The target is a GtrA-like protein domain-containing protein from Alphaproteobacteria.

Target sequence: MWIAIIAIFAAGIGNFAMHRAFMESDDPLIRQMVKPLADKVGPNVTYVFEFLLLVGAMAIATRNWFTGLLLYGLYTIFNAMAFSWVMNRPK

Starting binder sequence: SPPPGLSPEERRARRIFKLYIANLIVTTAITLVILAKEAGPGGEEFIRGTIRGATELVELVLDD

Predicted starting complex, target first:
């Protein structure tokens, strides 16, 4: 149980860092994508969702460590891939 | 108005960013549904609202 919760929390720190890197990027293309989103729903709503997801995944892991870890692990893998593809794209 | 003449790589990056935001919304909704089902039979209305809200947000993000 505790190992899974600690792993999810550590992954959550990484996910927040990637989230912030997208939202505060100086890349003109990323700015073009972020600004309309922030105008439609507000600049902090995605951070609220990220927080709810992290806390929710940890809560699931208290009841079923495998479900919580699998759900958040797959989310984290997708995030890392998306971040890498966008940030390291050829210019 | 949209920027003129995005390269294929810029279009891919834009699509991936939209999928990133959609994935956050969808995974959050899945998490809330799992928790609501564990809370007992009283969670059905919460589940329905969560799915509806997530669907609307995803459509907003992808329709941009």
């Amino acid at each position: 149980m505790w190992i899974a919760i600690i792993a999810i929390f550590a992954a959550g720190i990484g996910n927040f860092a990637m989230h912030r890197a997208f939202m505060e990027s100086d890349d003109p293309l990323i700015r073009q994508m972020v600004k309309p989103l922030a105008d439609k729903v507000g600049p902090n709503v995605t951070y609220v969702f990220e927080f709810l997801l992290l806390v929710g995944a940890m809560a699931i892991a208290t009841r079923n460590w495998f479900t919580g870890l699998l759900l958040y692990g797959l989310y984290t893998i997708f995030n890392a891939m998306a971040f890498s593809w966008v940030m390291n794209r050829p210019k | 108005s949209p920027p003129p003449g995005l390269s294929p790589e810029e279009r891919r990056a834009r699509r991936i960013f939209k999928l990133y935001i959609a994935n956050l919304i969808v995974t959050t909704a899945i998490t809330l549904v799992i928790l609501a089902k564990e809370a007992g039979p009283g969670g059905e209305e919460f589940i329905r609202g969560t799915i509806r809200g997530a669907t609307e947000l995803v459509e907003l993000v992808l329709d941009d």

All structures and binding effects described here are computed, and none has been measured.

How does predicted affinity respond to changing Ile21 to Phe in the binder's first helix?

Prediction: It rises. Ile21 rests only against target Leu37, whereas Phe also reaches His19, Phe22, Met23 and Thr46. The larger ring probably fills a mostly nonpolar hollow that Ile leaves open. Binder Tyr20 also gains a hydrogen bond to the backbone of target His19. This design becomes the running best.

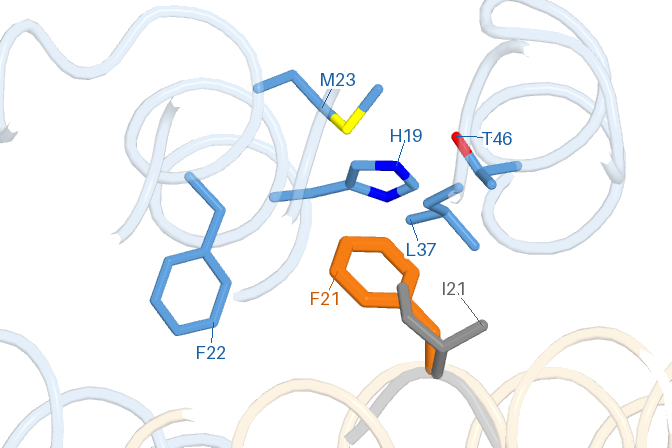
Ile21 to Phe, with the old side chain in gray, the new one in orange, and target His19, Phe22, Met23, Leu37 and Thr46 in blue. Only one of the repeated predictions is pictured each time, with dashes for its possible hydrogen bonds; only those that persist from model to model count as bonds in the text.

Is changing Leu35 to Asn in the first helix, with Leu57 to Met and Leu60 to Phe in the second, a predicted improvement or regression?

Prediction: A regression. Asn35 trades packing against target Gly56, Ala59 and Ile60 for a hydrogen bond to the Gly56 backbone, plausibly a poor exchange on a nonpolar patch. Met57 still meets target Phe49, and Phe60 leans on Lys40 but loses a backbone hydrogen bond. Any of the three could be responsible.

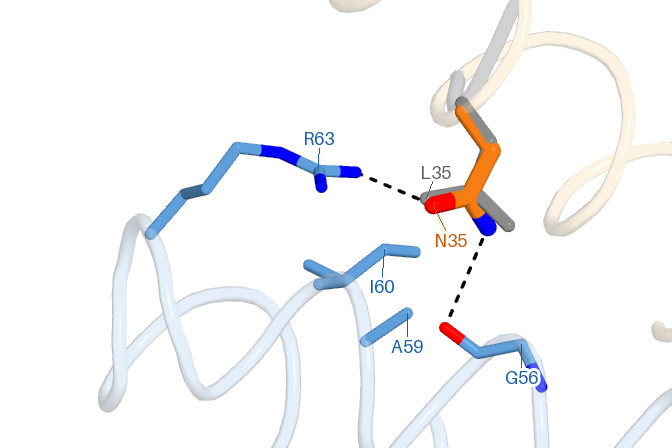
Leu35 to Asn, beside target Gly56, Ala59, Ile60 and Arg63.

Does changing Phe21 to Ile, Asn23 to Ser and Thr31 to Val, all in the first helix, improve predicted binding, or is it a liability?

Prediction: It's a liability. Ser23 stays against target Phe78, and Val31 adds target Leu71 to the contacts Thr made. Ile21, however, retreats to target Leu37 alone. Undoing the earlier gain is the likeliest cause.

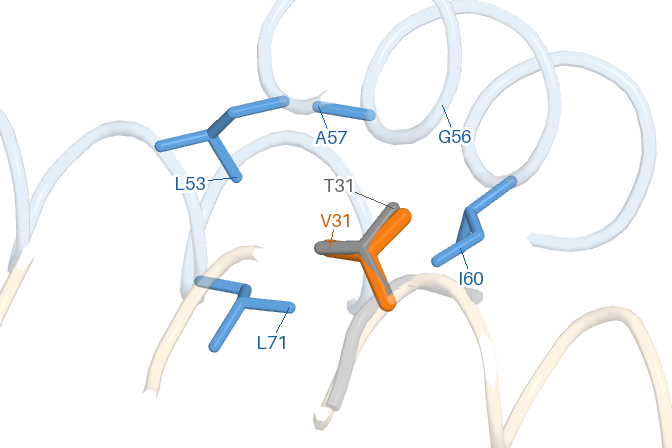
Thr31 to Val, among target Leu53, Gly56, Ala57, Ile60 and Leu71.

Would changing Ala13 to Gly in the first helix leave the target more firmly bound in the model?

Prediction: No, far less firmly. Ala13 only grazes target Leu29, Met33, Val86 and Arg89, and Gly grazes just Met33 and Val86. Binder Phe21 also slips off target Phe22 and Met23. Glycine favors a helix much less than alanine does, which may explain why so small a change matters.

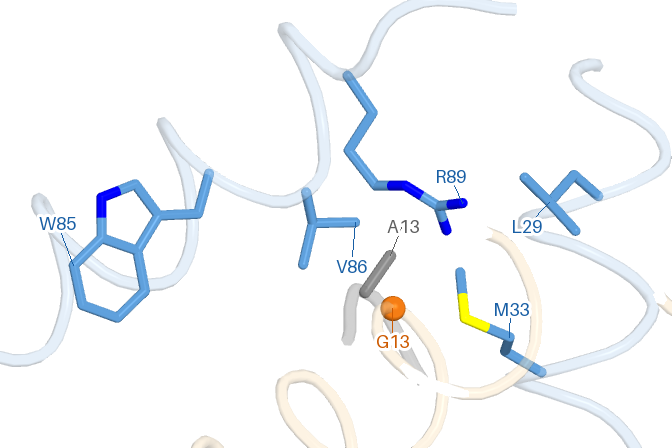
Ala13 to Gly, near target Leu29, Met33, Trp85, Val86 and Arg89.

What happens to predicted affinity on changing Ile16 to Thr, Asn23 to Asp, Leu24 to Phe and Glu38 to Asn along the first helix?

Prediction: It falls sharply. Phe24 extends to target His19, Thr46 and Leu53, but binder Tyr20 and Phe21 lose contacts with His19, hinting at crowding. Asp23 puts a charge against target Phe78, Asn38 nearly lets go of Arg63, and Thr16 keeps Ile's partners. No single culprit is isolated.

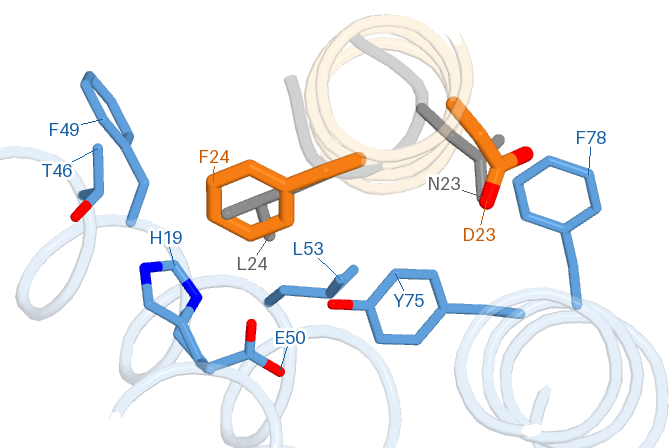
Leu24 to Phe and Asn23 to Asp, with target His19, Thr46, Phe49, Glu50, Leu53, Tyr75 and Phe78.

For predicted binding, is changing Arg12 to Thr, Arg14 to Gly, Leu35 to Glu and Leu60 to Tyr a step forward or back?

Prediction: A step back. Glu35 forms a salt bridge with target Arg63 and a hydrogen bond to the Ile60 backbone, but leaves Gly56 and Ala59. Gly14 all but loses target Met33, while Thr12 and Tyr60 stay by Trp85 and Lys40, respectively. The new polar bonds apparently cannot offset lost packing or a more flexible helix.

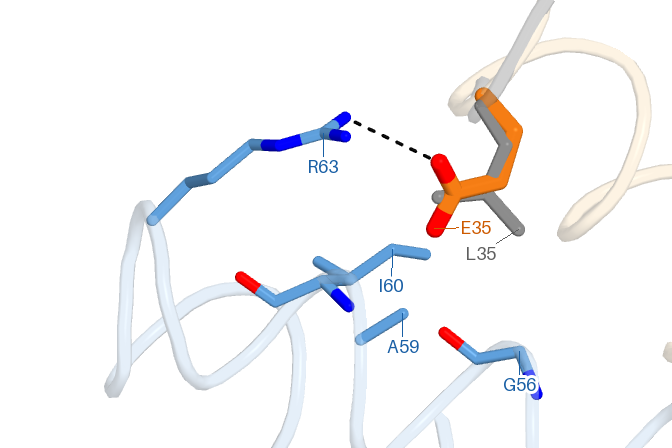
Leu35 to Glu, beside target Gly56, Ala59, Ile60 and Arg63.

Does changing Arg14 to Gly, Leu19 to Gly, Phe21 to Val and Leu57 to Phe help or hinder predicted binding?

Prediction: It hinders it greatly. Val21 reaches only target Leu37, Gly14 scarcely meets Met33, and position 19 remains marginal to Phe78. Phe57 broadens its contact from target Phe49 to include Val41 and Val45. That gain is probably outweighed by the missing ring at 21 and two added glycines in the first helix.

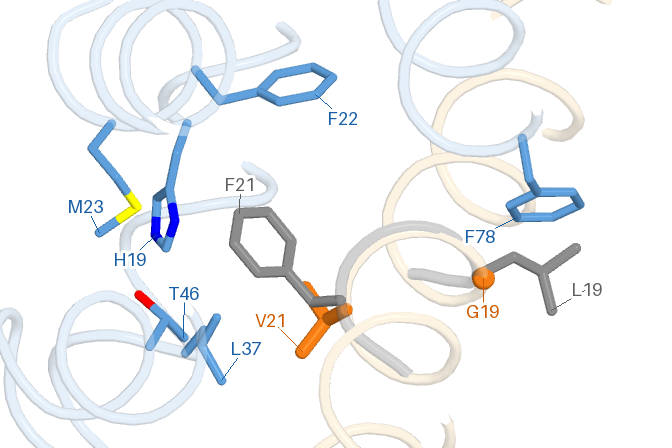
Phe21 to Val and Leu19 to Gly, with target His19, Phe22, Met23, Leu37, Thr46 and Phe78.

Is the target predicted to be held more tightly after changing Glu9 to Asp and Phe17 to Tyr in the first helix, and Val61 to Tyr in the second?

Prediction: No, much less tightly, and no reliable bound arrangement emerges. Beforehand, Phe17 nestles among target Phe22, Met33, Val34 and Leu37, Val61 touches Leu37, and Glu9 brushes Pro90. A hydroxyl in that oily pocket or extra bulk at 61 could be disruptive, but without trustworthy new contacts this is conjecture.

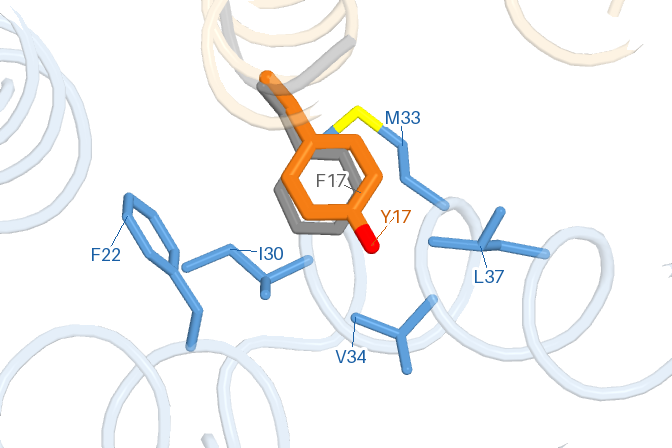
Phe17 to Tyr, with target Phe22, Ile30, Met33, Val34 and Leu37.

What does changing Arg15 to Leu in the first helix do to predicted affinity?

Prediction: It holds about steady. Neither side chain makes lasting contact with the target, which likely explains why losing the charge matters little. The change is not kept.

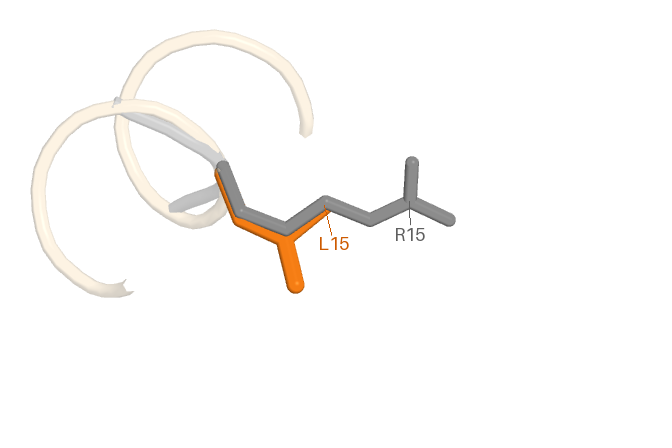
Arg15 to Leu, with no target residue near enough to be drawn.

Should we expect a binding improvement or a regression from changing Arg14 to Lys, Leu19 to Phe and Leu57 to Ser?

Prediction: A large regression. Lys14 preserves contact with target Met33, and Phe19, like Leu, only skims Phe78. Small, polar Ser57 largely abandons target Phe49, making it the leading suspect. Binder Phe21 also loses target Phe22 and Met23.

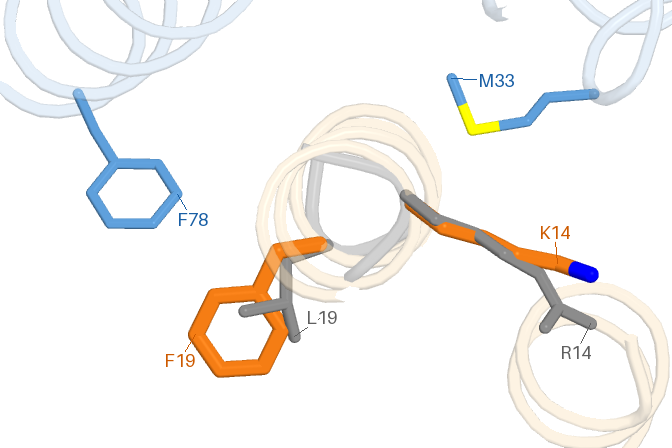
Arg14 to Lys and Leu19 to Phe, with target Met33 and Phe78.

Is changing Arg12 to Val, Phe21 to Ile and Thr28 to Gln in the first helix an asset or a liability for predicted binding?

Prediction: A serious liability. Val12 still touches target Trp85, but Ile21 again keeps only Leu37. Thr28 lies against target Phe49 and hydrogen-bonds to its backbone, whereas the longer Gln shifts to Leu52 and Leu53. That shift may compound the loss of the ring.

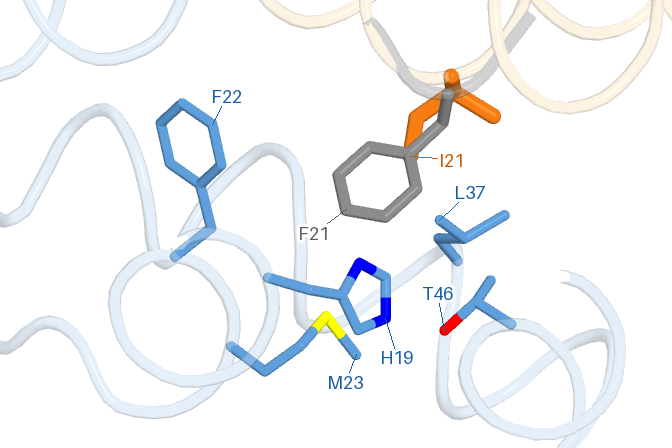
Phe21 to Ile, among target His19, Phe22, Met23, Leu37 and Thr46.

Would changing Ile16 to Thr on its own give a firmer predicted hold than the running best has?

Prediction: No, about as firm. Both residues sit against target Ala82, Trp85 and Val86. Thr branches close to the backbone as Ile does, so its shape may suffice despite the hydroxyl. The running best keeps Ile here.

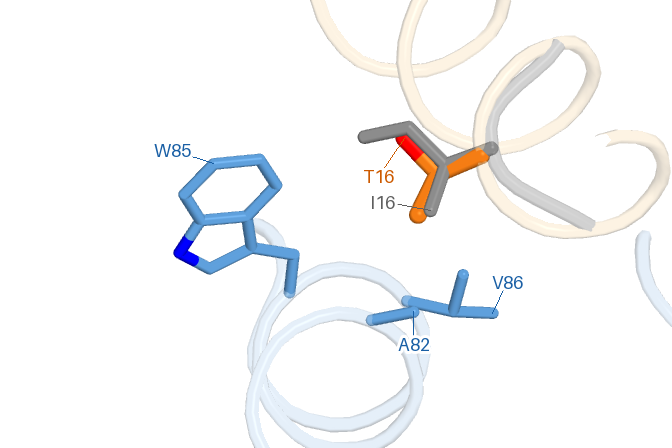
Ile16 to Thr, against target Ala82, Trp85 and Val86.

How does predicted affinity move on changing Ala13 to Glu, Phe21 to Gly and Leu35 to Ile in the first helix?

Prediction: It drops steeply. Glu13 gains a salt bridge with target Arg89, but Gly21 has no stable contact and Ile35 loses target Ala59. Binder Tyr20 and Thr28 also lose their hydrogen bonds to the target backbone. Emptying the hollow at 21 probably dominates, so the salt bridge's own worth stays unknown.

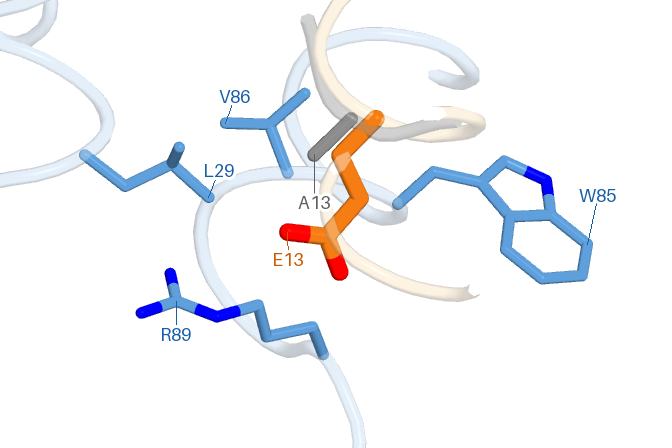
Ala13 to Glu, near target Leu29, Trp85, Val86 and Arg89.

In modelled binding, is changing Tyr20 to Ile in the first helix an improvement or a regression over the running best?

Prediction: A regression. Ile keeps target Phe22 and picks up Ala82, but loses Asn79 and cannot hydrogen-bond to the His19 backbone. This partly polar site seems to suit a ring tipped with a hydroxyl.

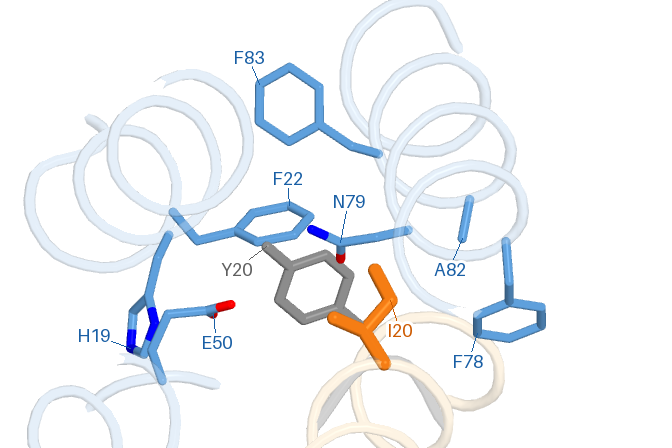
Tyr20 to Ile, with target His19, Phe22, Asn79 and Ala82 among the surrounding residues.

Does predicted binding benefit or suffer from changing Tyr20 to Trp, Phe21 to Met and Leu60 to Lys?

Prediction: It suffers heavily. Trp20 packs broadly but hydrogen-bonds to target Asn79 instead of the His19 backbone. Met21 retains only target Leu37 and Thr46. Lys60 loses its hold on target Lys40, perhaps because like charges repel. With these changes combined, Trp cannot be judged by itself.

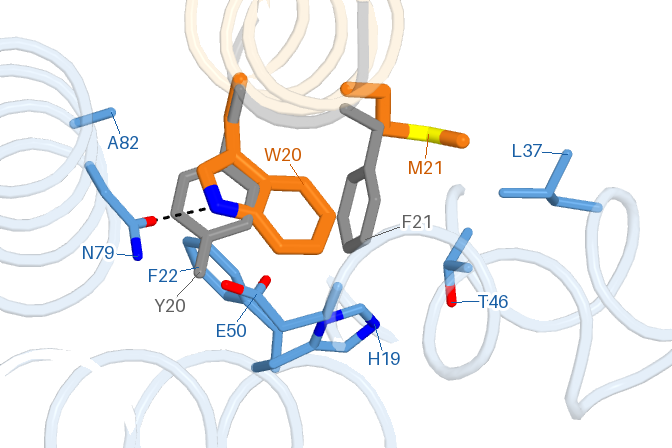
Tyr20 to Trp and Phe21 to Met, with target His19, Phe22, Leu37, Thr46, Asn79 and Ala82.

Does the model bind the target more firmly after changing Pro8 to Glu and Ile16 to Thr in the first helix, and Gly49 to Arg in the second?

Prediction: Yes, more firmly. Thr16 keeps the same partners, and positions 8 and 49 stay clear of the target. Binder Arg14 gains contact with target Leu29 and a hydrogen bond to Gln32. Since Thr16 alone is neutral, replacing Pro and Gly may help by steadying the helices. All three changes enter the running best.

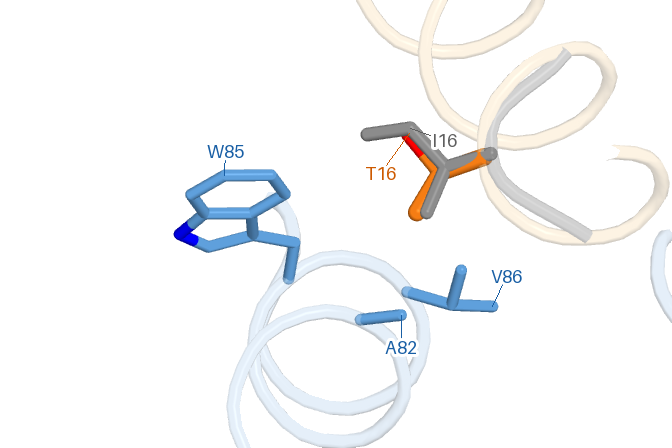
Ile16 to Thr, beside target Ala82, Trp85 and Val86.

What is the effect on predicted affinity of changing Gly5 to Glu, Arg15 to Leu and Lys37 to Leu in the first helix?

Prediction: It falls. None of these positions engages the target consistently before or after, so the contacts offer no explanation.

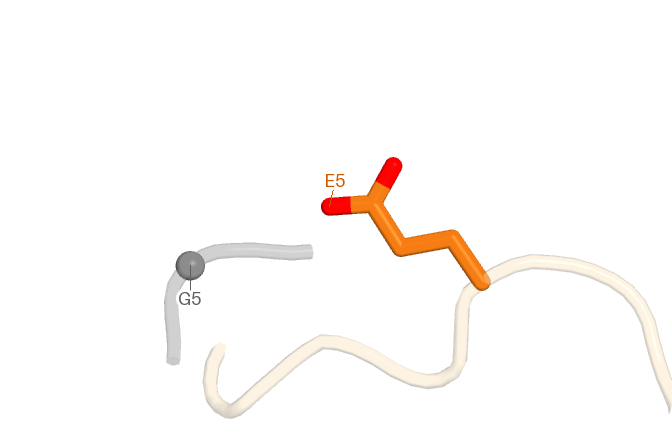
Gly5 to Glu, with the old binder overlaid on the new pose and no target residue close enough to draw.

Is changing Pro4 to Asp, Gly5 to Glu, Glu9 to Leu and Arg15 to Leu in the first helix a gain or a setback for predicted binding?

Prediction: A gain. Leu9 lies against target Pro90 as Glu does, and may suit that nonpolar ring better. The other three make no lasting contact, though acidic residues can stabilize the start of a helix. Binder Lys18 gains target Met33, while Thr16 loses Trp85 and Tyr20 loses Ala82. The credit cannot be divided, and all four changes join the running best.

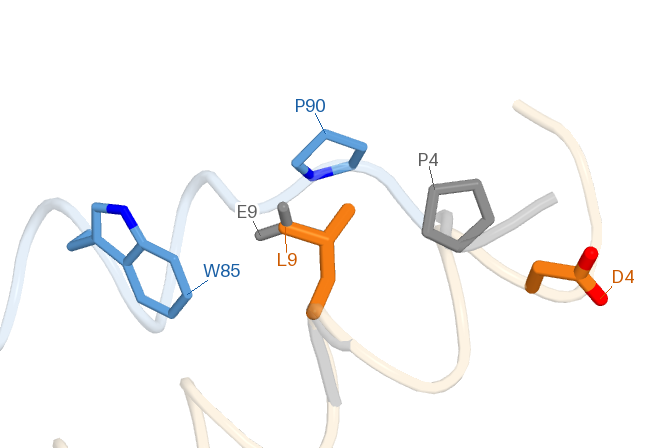
Glu9 to Leu and Pro4 to Asp, with target Trp85 and Pro90.

Does changing Arg14 to Gln, Thr16 to Phe, Leu24 to Asn and Thr27 to Ile in the first helix strengthen or weaken predicted binding?

Prediction: It weakens it greatly. Asn24 hydrogen-bonds to target Glu50 and Tyr75 but gives up Phe49. Gln14 loses the bond to target Gln32, and Phe16 trades Ala82 and Val86 for Trp85. Ile27 keeps target Leu53, Leu71 and Tyr75. Lost packing at 16 and 24 is a plausible cause, though neither is isolated.

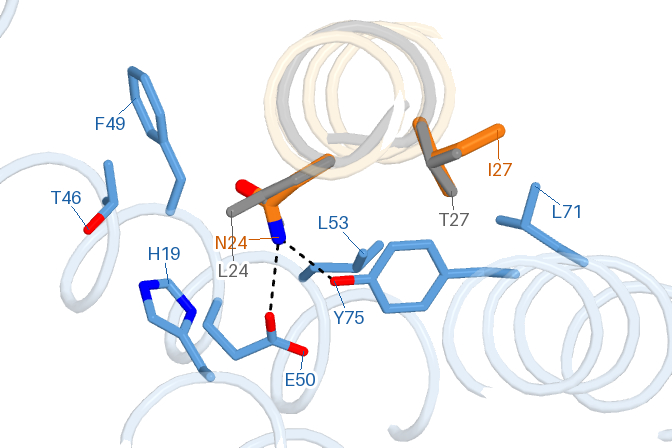
Leu24 to Asn and Thr27 to Ile, with target Phe49, Glu50, Leu53, Leu71 and Tyr75 among the residues shown.

The best design overall carries Pro4 to Asp, Gly5 to Glu, Pro8 to Glu, Glu9 to Leu, Arg15 to Leu, Ile16 to Thr, Ile21 to Phe and Gly49 to Arg. It is predicted to bind far better than the starting design, with a confidently modelled interface.

Final binder sequence: SPPDELSELERRARLTFKLYFANLIVTTAITLVILAKEAGPGGEEFIRRTIRGATELVELVLDD

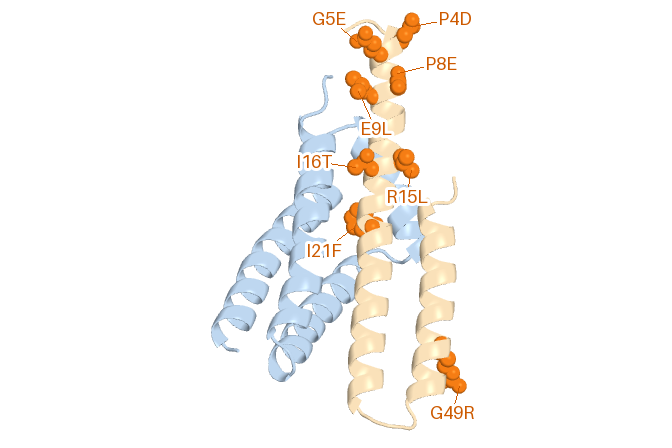
The final complex, with the target in pale blue, the binder in pale orange, and side chains that differ from the start as orange spheres.

The predictions favor a long first helix that lays mostly nonpolar side chains along the target. Single changes give the clearest evidence, supporting Phe21 in the hollow around target Phe22, Met23 and Leu37, Tyr20 bonded to the target's His19 backbone, and Ala over Gly at 13. Position 16 accepts either Ile or Thr against target Ala82 and Val86.

Combined changes suggest, less certainly, keeping Phe17 in its oily pocket, Leu24, Thr28 and Leu57 around target Phe49, Leu35 against target Ile60, and Arg14 within reach of target Gln32. The predictions disfavor smaller residues at 21, added glycines in the first helix, and designs that give up nonpolar packing for a new hydrogen bond or salt bridge.